Scientist: Which surface does this nanobody cover? The target is a polymerase beta nucleotidyltransferase domain-containing protein from Thermoproteaceae.

Target sequence: MRLVYRIDVETALERIRPILSKRRLAVLFGSALYSQEVHDIDILIDGRDLEEALRLAAELELAIRAPADVVPLELAPPCLVAEALAKGVIITADPDYLDGAAYLAVGQCQDLLLKLREVGIIL

Starting nanobody: EVQLVESGGGLVQPGGSLRLSCAASGRTFIINAMGWFRQAPGKGRELVASIDNYNDSTYYPDSVEGRFTISRDNAKRMVYLQMNSLRAEDTAVYYCAARRGGVGSGEYDYWGQGTQVTVSS

A model of the two together, with the target as the first chain:
């Protein structure tokens, strides 16, 4: 059983933005976009360094006094990345990095969906 | 869930200046960009300025470049459009708009009701 936290998402963003400001990309995604009662705060970041992401998640958790989950973009499923970049709140971004990451993730997600349709797993 | 209210429109002489304001309320943290659009009678809506909420990157079409400036005050949840060197062809209803979507979204999701700007002798 996982605890649910009531979080003022706007205040949480104010507290974590300075921690994330030097990243090439940081995006809030997940249930916090739609609810203030969440199990954690989900953040997509640039790169592929899982150990760095875990340390960053701990730092974010201290700042917001609620669990944080930090996902490196290059380790994430492409459809998760595509949705996060399309619907998420951009905390910080290098514009060229953001455009490149979105282009790649959308293409990879569309390719996966086409393959699943061809084999009859989805419509 | 986001409401936008424009103000500051009015009548101004050619060559004059006017500053429009847009007050945002509600769940404004979901907004990735803000923009100003205008619509003259019998014409479609035209983007005249935009600003990304996560940085200060701005965009202006050639028709207003150098004359219009968008800015924001995050503490007050305000976005402004400073319009200088106004011309008769700038006469239009001006709308504040907000875009929720990130990359690949070109559409603005939230709109104010508009404020009239008339440039006339």
């Amino acid at each position: 059983m996982r605890l649910v936290y009531r979080i003022d998402v706007e205040t949480a963003l104010e507290r974590i933005r300075p921690i994330l400001s030097k990243r090439r990309l940081a995006v809030l995604f997940g249930s916090a976009l739609y609810s203030q009662e969440v199990h954690d705060i989900d953040i997509l970041i640039d790169g592929r360094d899982l150990e760095e992401a875990l340390r960053l998640a701990a730092e974010l958790e201290l700042a917001i006094r609620a669990p944080a989950d930090v996902v490196p973009l290059e380790l994430a499923p492409p459809c998760l990345v595509a949705e996060a970049l399309a619907k998420g709140v951009i905390i910080t971004a290098d514009p060229d990095y953001l455009d490149g990451a979105a282009y790649l993730a959308v293409g990879q997600c569309q390719d996966l969906l086409l393959k699943l349709r061809e084999v009859g797993i989805i419509l | 869930e986001v409401q936008l209210v424009e103000s500051g429109g009015g009548l101004v002489q050619p060559g004059g200046s006017l500053r429009l304001s847009c007050a945002a309320s509600g769940r404004t943290f979901i907004i990735n960009a803000m923009g100003w659009f205008r619509q003259a009678p019998g014409k479609g809506r035209e983007l005249v300025a935009s600003i990304d909420n996560y940085n200060d990157s701005t965009y202006y079409p050639d028709s207003v470049e150098g004359r219009f400036t968008i800015s924001r005050d995050n503490a007050k949840r305000m976005v402004y459009l400073q319009m200088n060197s106004l011309r008769a062809e700038d006469t239009a209803v001006y709308y504040c708009a907000a875009r929720r979507g990130g990359v690949g979204s070109g559409e603005y999701d939230y709109w104010g009701q508009g404020t009239q700007v008339t440039v006339s002798s």

Colleague: It covers a patch of helices, strands and loops. With each chain numbered sequentially, not by an antibody scheme, CDR1 reaches target V9, E10, L13, L33, G88 and I90, CDR2 meets I90 and A93, and CDR3 lies against L85, A86, L98 and A102. Binder R77, in the framework, forms a salt bridge with target E10. All structures and outcomes here are computed, not measured.

Scientist: Binder V103, in CDR3, makes a backbone hydrogen bond with target L85 and rests on L98 and A102. Does V103Y leave binding intact?

Colleague: Yes, and it is predicted to improve it, so this becomes the running best. Tyrosine keeps those contacts, adds packing against target L85 and D99, and hydrogen bonds to D99. A large ring with a polar tip seems to suit this greasy patch with an acidic edge.

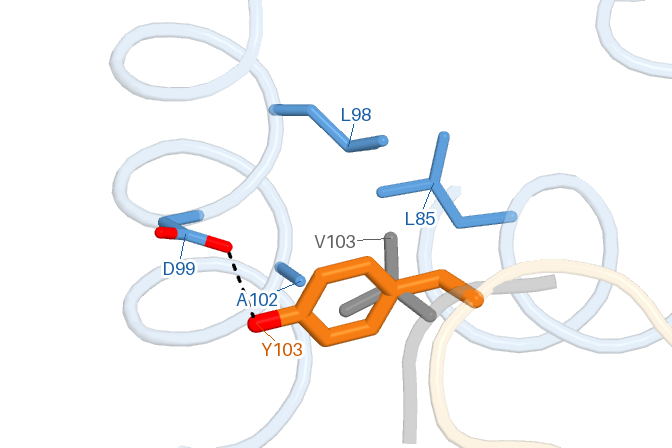
V103Y beside target L85, L98, D99 and A102, with the old side chain gray, the new one orange and target residues blue. The close-ups each come from a single predicted structure, whose polar contacts are dashed; the discussion ignores those that don't recur across predictions.

Scientist: Binder Y54, in CDR2, lies on target I90 and A93, while binder G102, in CDR3, bonds backbone to backbone with A86. Should we expect Y54V with G102I to help?

Colleague: No, expect a large decline. Valine adds target P95, and isoleucine adds V27, L85, I90 and L98, but binder Y103 stops packing against L85. The added bulk may crowd the loop, though either change could be responsible.

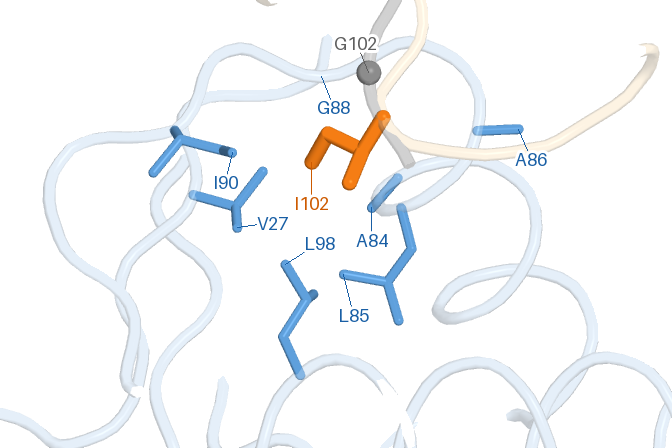
G102I among target V27, L85, A86, I90 and L98.

Scientist: Binder Y103 spans target L85, L98, D99 and A102. Would Y103I be a stronger or weaker candidate?

Colleague: Much weaker, the prediction says. Isoleucine touches only target L98 and A102, losing the hydrogen bonds to L85 and D99. Hydrophobicity alone apparently cannot replace tyrosine's reach and hydroxyl.

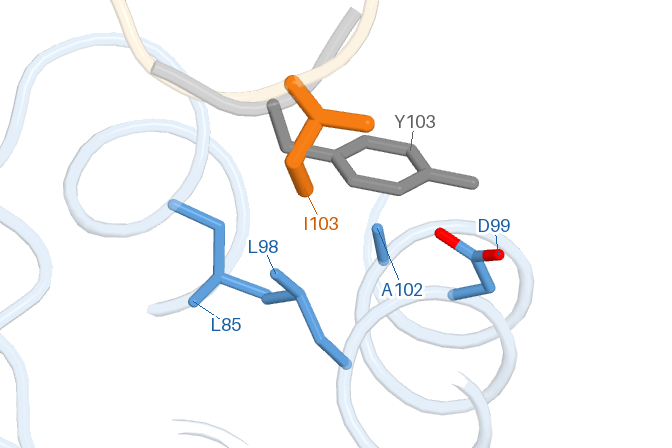
Y103I near target L85, L98, D99 and A102.

Scientist: Binder A33, in CDR1, has no steady target contact. Does A33S strengthen the hold?

Colleague: No, predicted binding gets weaker. Serine makes no steady contact either, but binder Y103 loses its bond to target D99, and binder R100 leaves Y34. The effect is presumably indirect, perhaps through how the loops sit.

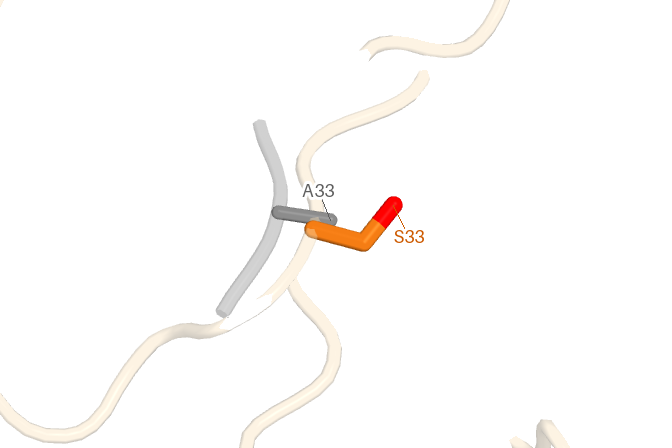
A33S, with no target residue close enough to draw.

Scientist: Binder I30, in CDR1, grazes target L33 and V89, and binder Y54 still lies on I90 and A93. Does I30L with Y54H leave binding intact?

Colleague: Yes, and predicted binding improves, making this the running best. Leucine settles against target L33, and histidine against I90 and T92, although binder R27 loses its hydrogen bond to the L33 backbone. A smaller polar ring may suit that strand, but this trial cannot separate the changes.

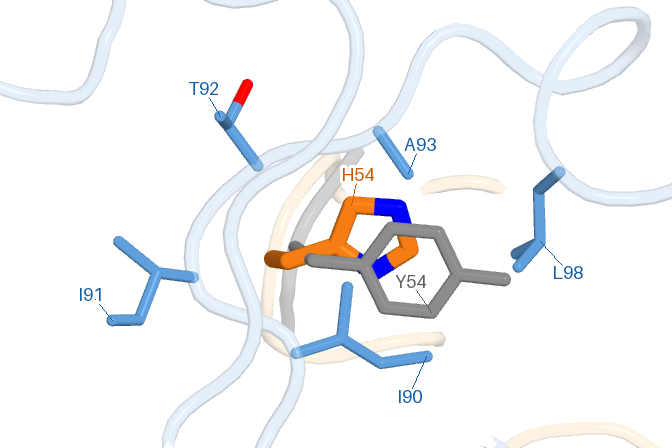
Y54H beside target I90, T92 and A93.

Scientist: Binder L30 now contacts target L33, while binder D52, in CDR2, has no steady partner. With L30I and D52E, should we expect improvement?

Colleague: Yes, improvement is expected, and both carry forward. The restored isoleucine only brushes target L33 and V89, and glutamate has no steady contact, so neither directly explains the gain. Binder R27 does regain its bond to L33 and packs against Y34. The earlier leucine was evidently dispensable.

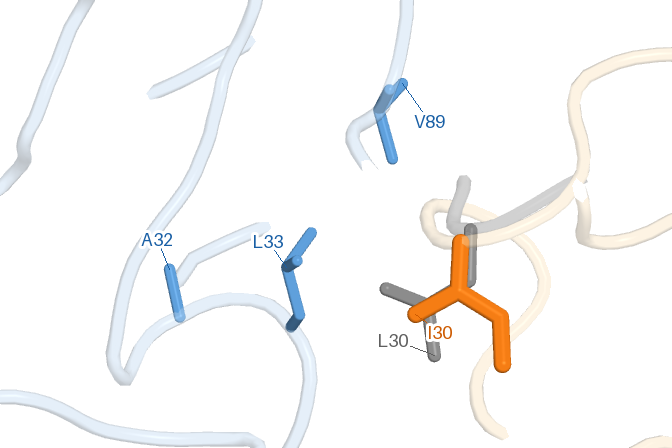
L30I near target A32, L33 and V89.

Scientist: In this running best, binder Y103 still covers the same patch and bonds to target L85 and D99. Would Y103I be stronger or weaker here?

Colleague: Weaker, it seems from the model. This time isoleucine keeps the packing and the backbone bond to L85, losing only the hydrogen bond to D99. That suggests the hydroxyl itself contributes.

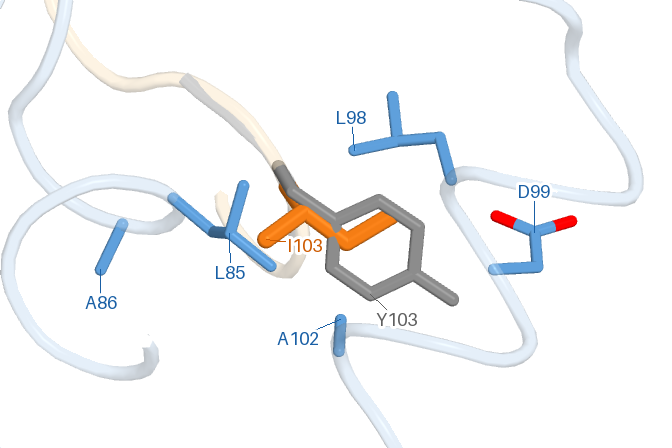
Y103I beside target L85, A86, L98, D99 and A102.

Scientist: Binder I30 skims target L33 and V89, and binder G102 bonds to the A86 backbone. Does I30F with G102H strengthen the hold?

Colleague: No, predicted binding gets far weaker. No reliable pose emerges, so there are no contacts to interpret. Either ring might be too bulky for its site.

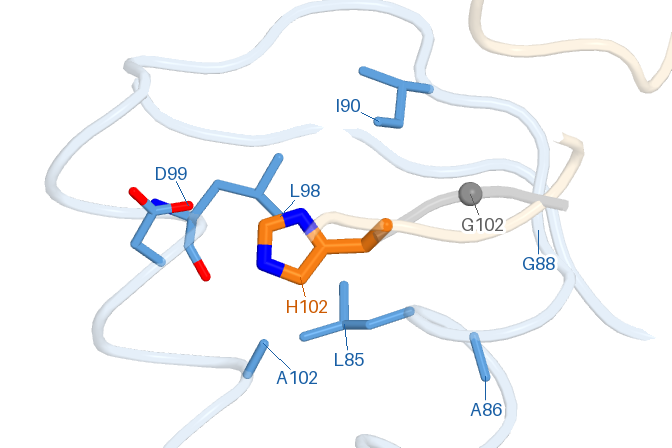
G102H near target L85, A86, G88 and I90.

Scientist: Take that glycine alone, with its backbone bond to target A86. Does G102L leave binding intact?

Colleague: No, it is predicted to impair binding severely. Leucine contacts target L85, I90 and L98, but the A86 bond goes, as does binder Y103's backbone bond to L85. Glycine's tiny size and flexibility probably let CDR3 lie close against the target backbone.

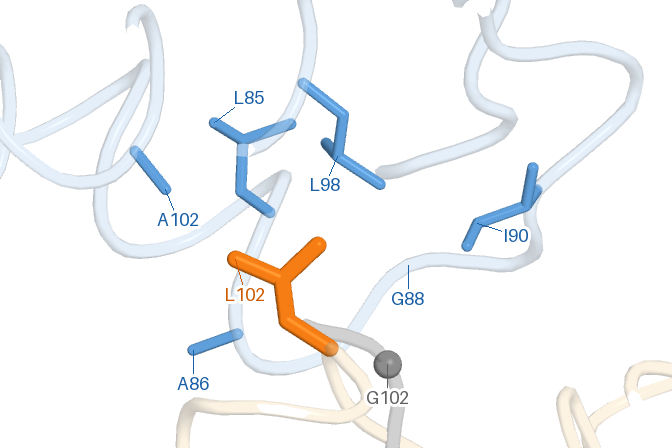
G102L among target L85, A86, I90 and L98.

Scientist: Binder R27, in CDR1, bonds to the target L33 backbone and runs along Y34, S35 and Q36, while binder G102 pairs with A86. Should we expect R27W with G102W to help?

Colleague: No, expect a large decline. Binder W27 keeps the arginine's contacts and adds packing against L33. Binder W102 bonds to target L85 and D99 and covers L98 and A102, while binder Y103 loses its hold on L85. Tryptophan seems to intrude on the tyrosine's site, though neither change is isolated.

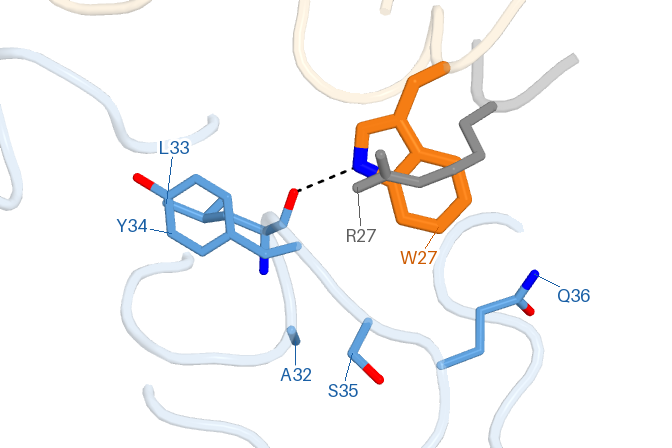
R27W beside target L33, Y34, S35 and Q36.

Scientist: Binder F29, in CDR1, sits against target V9, E10 and L13, and binder G102 against the A86 backbone. Would F29V with G102N be stronger or weaker?

Colleague: Far weaker, it seems, as the model finds no dependable placement. Losing the ring or losing the glycine could each account for that.

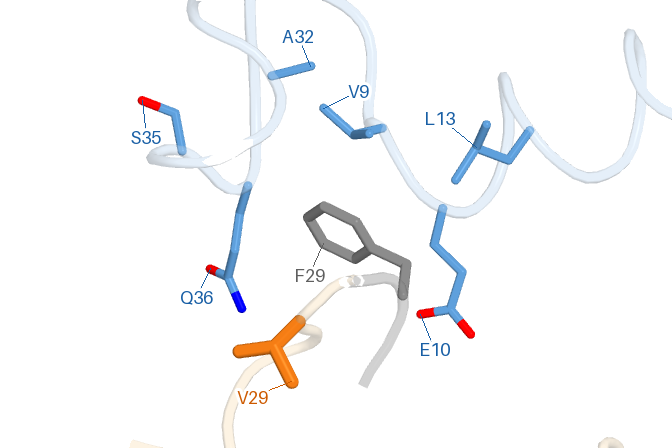
F29V laid onto the running best's pose, near target V9, E10 and L13.

Scientist: Binder T28, in CDR1, just reaches target E10, and binder Y103 covers L85, L98, D99 and A102. Does T28I with Y103Q strengthen the hold?

Colleague: No, predicted binding gets much weaker. Isoleucine has no steady contact, and glutamine touches only target L98. A polar tip without the ring is probably insufficient, although T28I may share the blame.

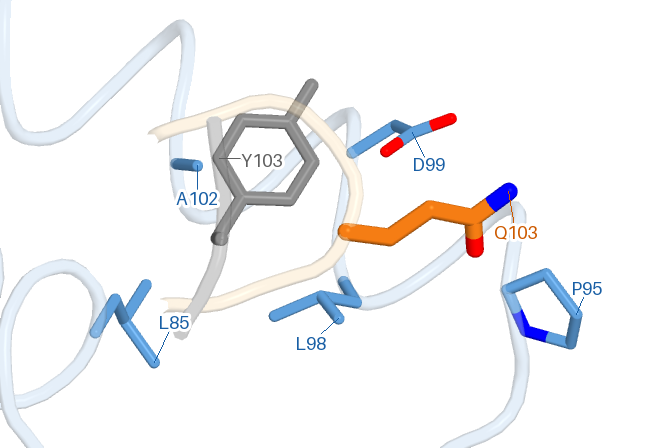
Y103Q near target L85, L98, D99 and A102.

Scientist: Binder N55, in CDR2, has no steady target contact. Does N55R leave binding intact?

Colleague: No, it impairs predicted binding. Arginine only brushes target A93 and P95, neither of which can pair with its charge. The contacts offer no clear explanation for the decline.

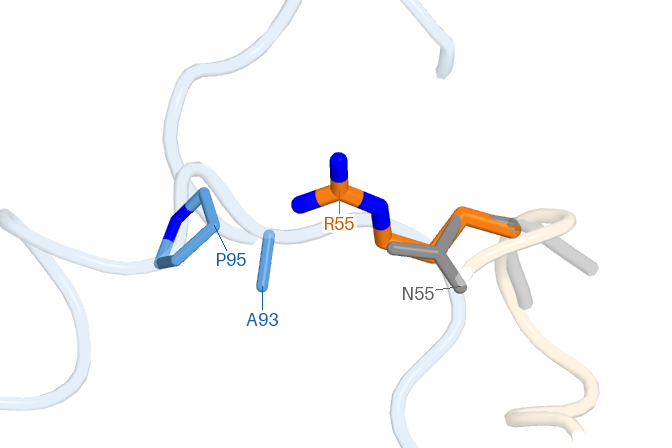
N55R near target A93 and P95.

Scientist: Binder R27 follows target L33 through Q36, and binder G102 bonds to A86. With R27K and G102R, should we expect improvement?

Colleague: No, expect a large decline. Lysine keeps the L33 bond but loses the packing. The new arginine touches only target A102, and binder Y103 loses its bonds to L85 and D99. That fits a side chain at binder position 102 unsettling CDR3, though lysine may also cost something.

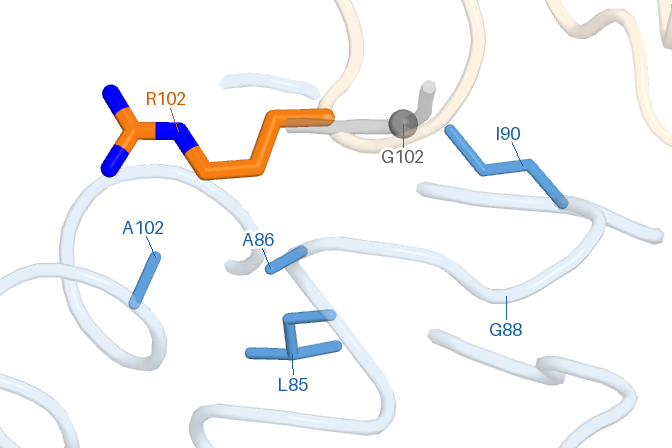
G102R near target L85, A86, I90 and A102.

Scientist: Binder F29 leans on target V9, E10 and L13. Would F29V alone be stronger or weaker?

Colleague: Far weaker in the prediction, again without a trustworthy pose, even with the glycine retained. Valine is probably too short to cover that helix face, which suggests the ring is an anchor.

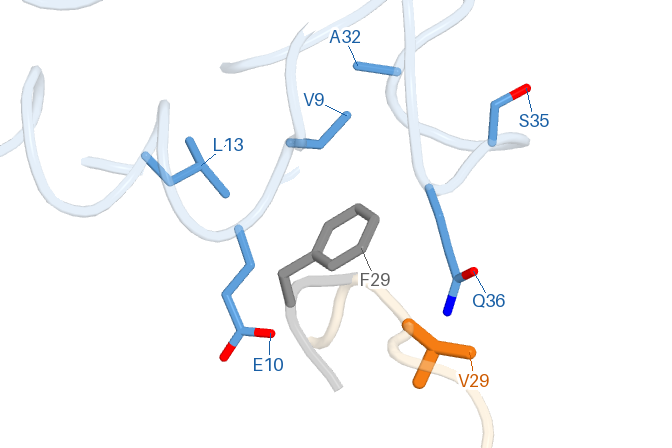
F29V laid onto the running best's pose, beside target V9, E10, L13 and Q36.

Scientist: Binder R27 bonds to the target L33 backbone and contacts Y34, S35 and Q36. Does R27Y strengthen the hold?

Colleague: No, predicted binding gets weaker. Tyrosine keeps only target Q36 and loses the hydrogen bond, though binder I30 gains packing against L33 and binder R100 against Y34. Arginine's long, flexible hydrogen-bond donor seems to follow this stretch better.

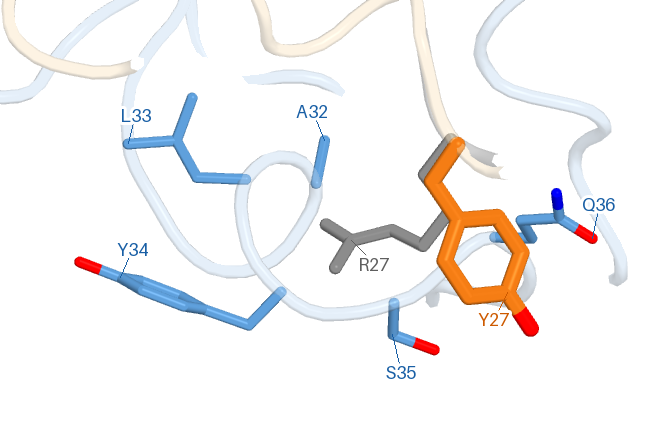
R27Y beside target L33, Y34, S35 and Q36.

Scientist: Which design comes out best overall?

Colleague: The one from the sixth trial, carrying D52E, Y54H and V103Y. It is predicted to bind far better than the start, with a confidently modelled interface.

Final nanobody: EVQLVESGGGLVQPGGSLRLSCAASGRTFIINAMGWFRQAPGKGRELVASIENHNDSTYYPDSVEGRFTISRDNAKRMVYLQMNSLRAEDTAVYYCAARRGGYGSGEYDYWGQGTQVTVSS

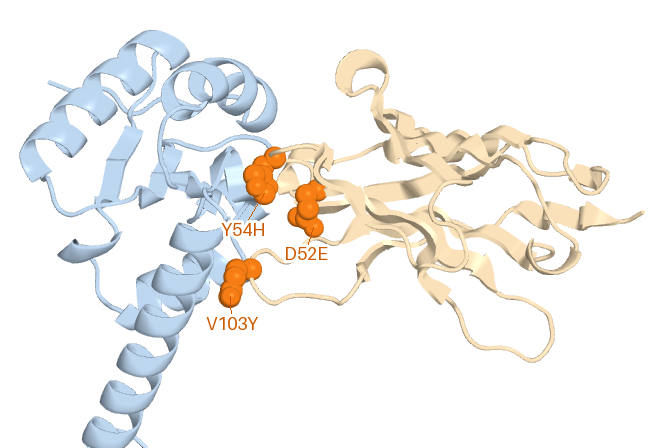
The final complex, with the target pale blue, the binder pale orange and side chains that differ from the start as orange spheres.

Scientist: So what does this target want from a binder?

Colleague: The predictions favor a tyrosine at binder position 103, covering target L85, L98 and A102 and hydrogen bonding to D99, with glycine at binder 102 so the loop's backbone pairs with target L85 and A86. In CDR1, they favor binder F29's ring on target V9, E10 and L13, and binder R27's long donor at the L33 backbone.

Binder H54, on target I90 and T92, and binder E52 belong to the best design, but neither was tested alone. Binder N32 and R100 bond to the target backbone, and binder R77 pairs with target E10, all three unvaried.

The predictions argue against any side chain at binder 102, against smaller residues at 29 or 103, and against R27Y, A33S and N55R. Extra hydrophobic contact does not appear to repay the loss of CDR3's hydrogen bonds.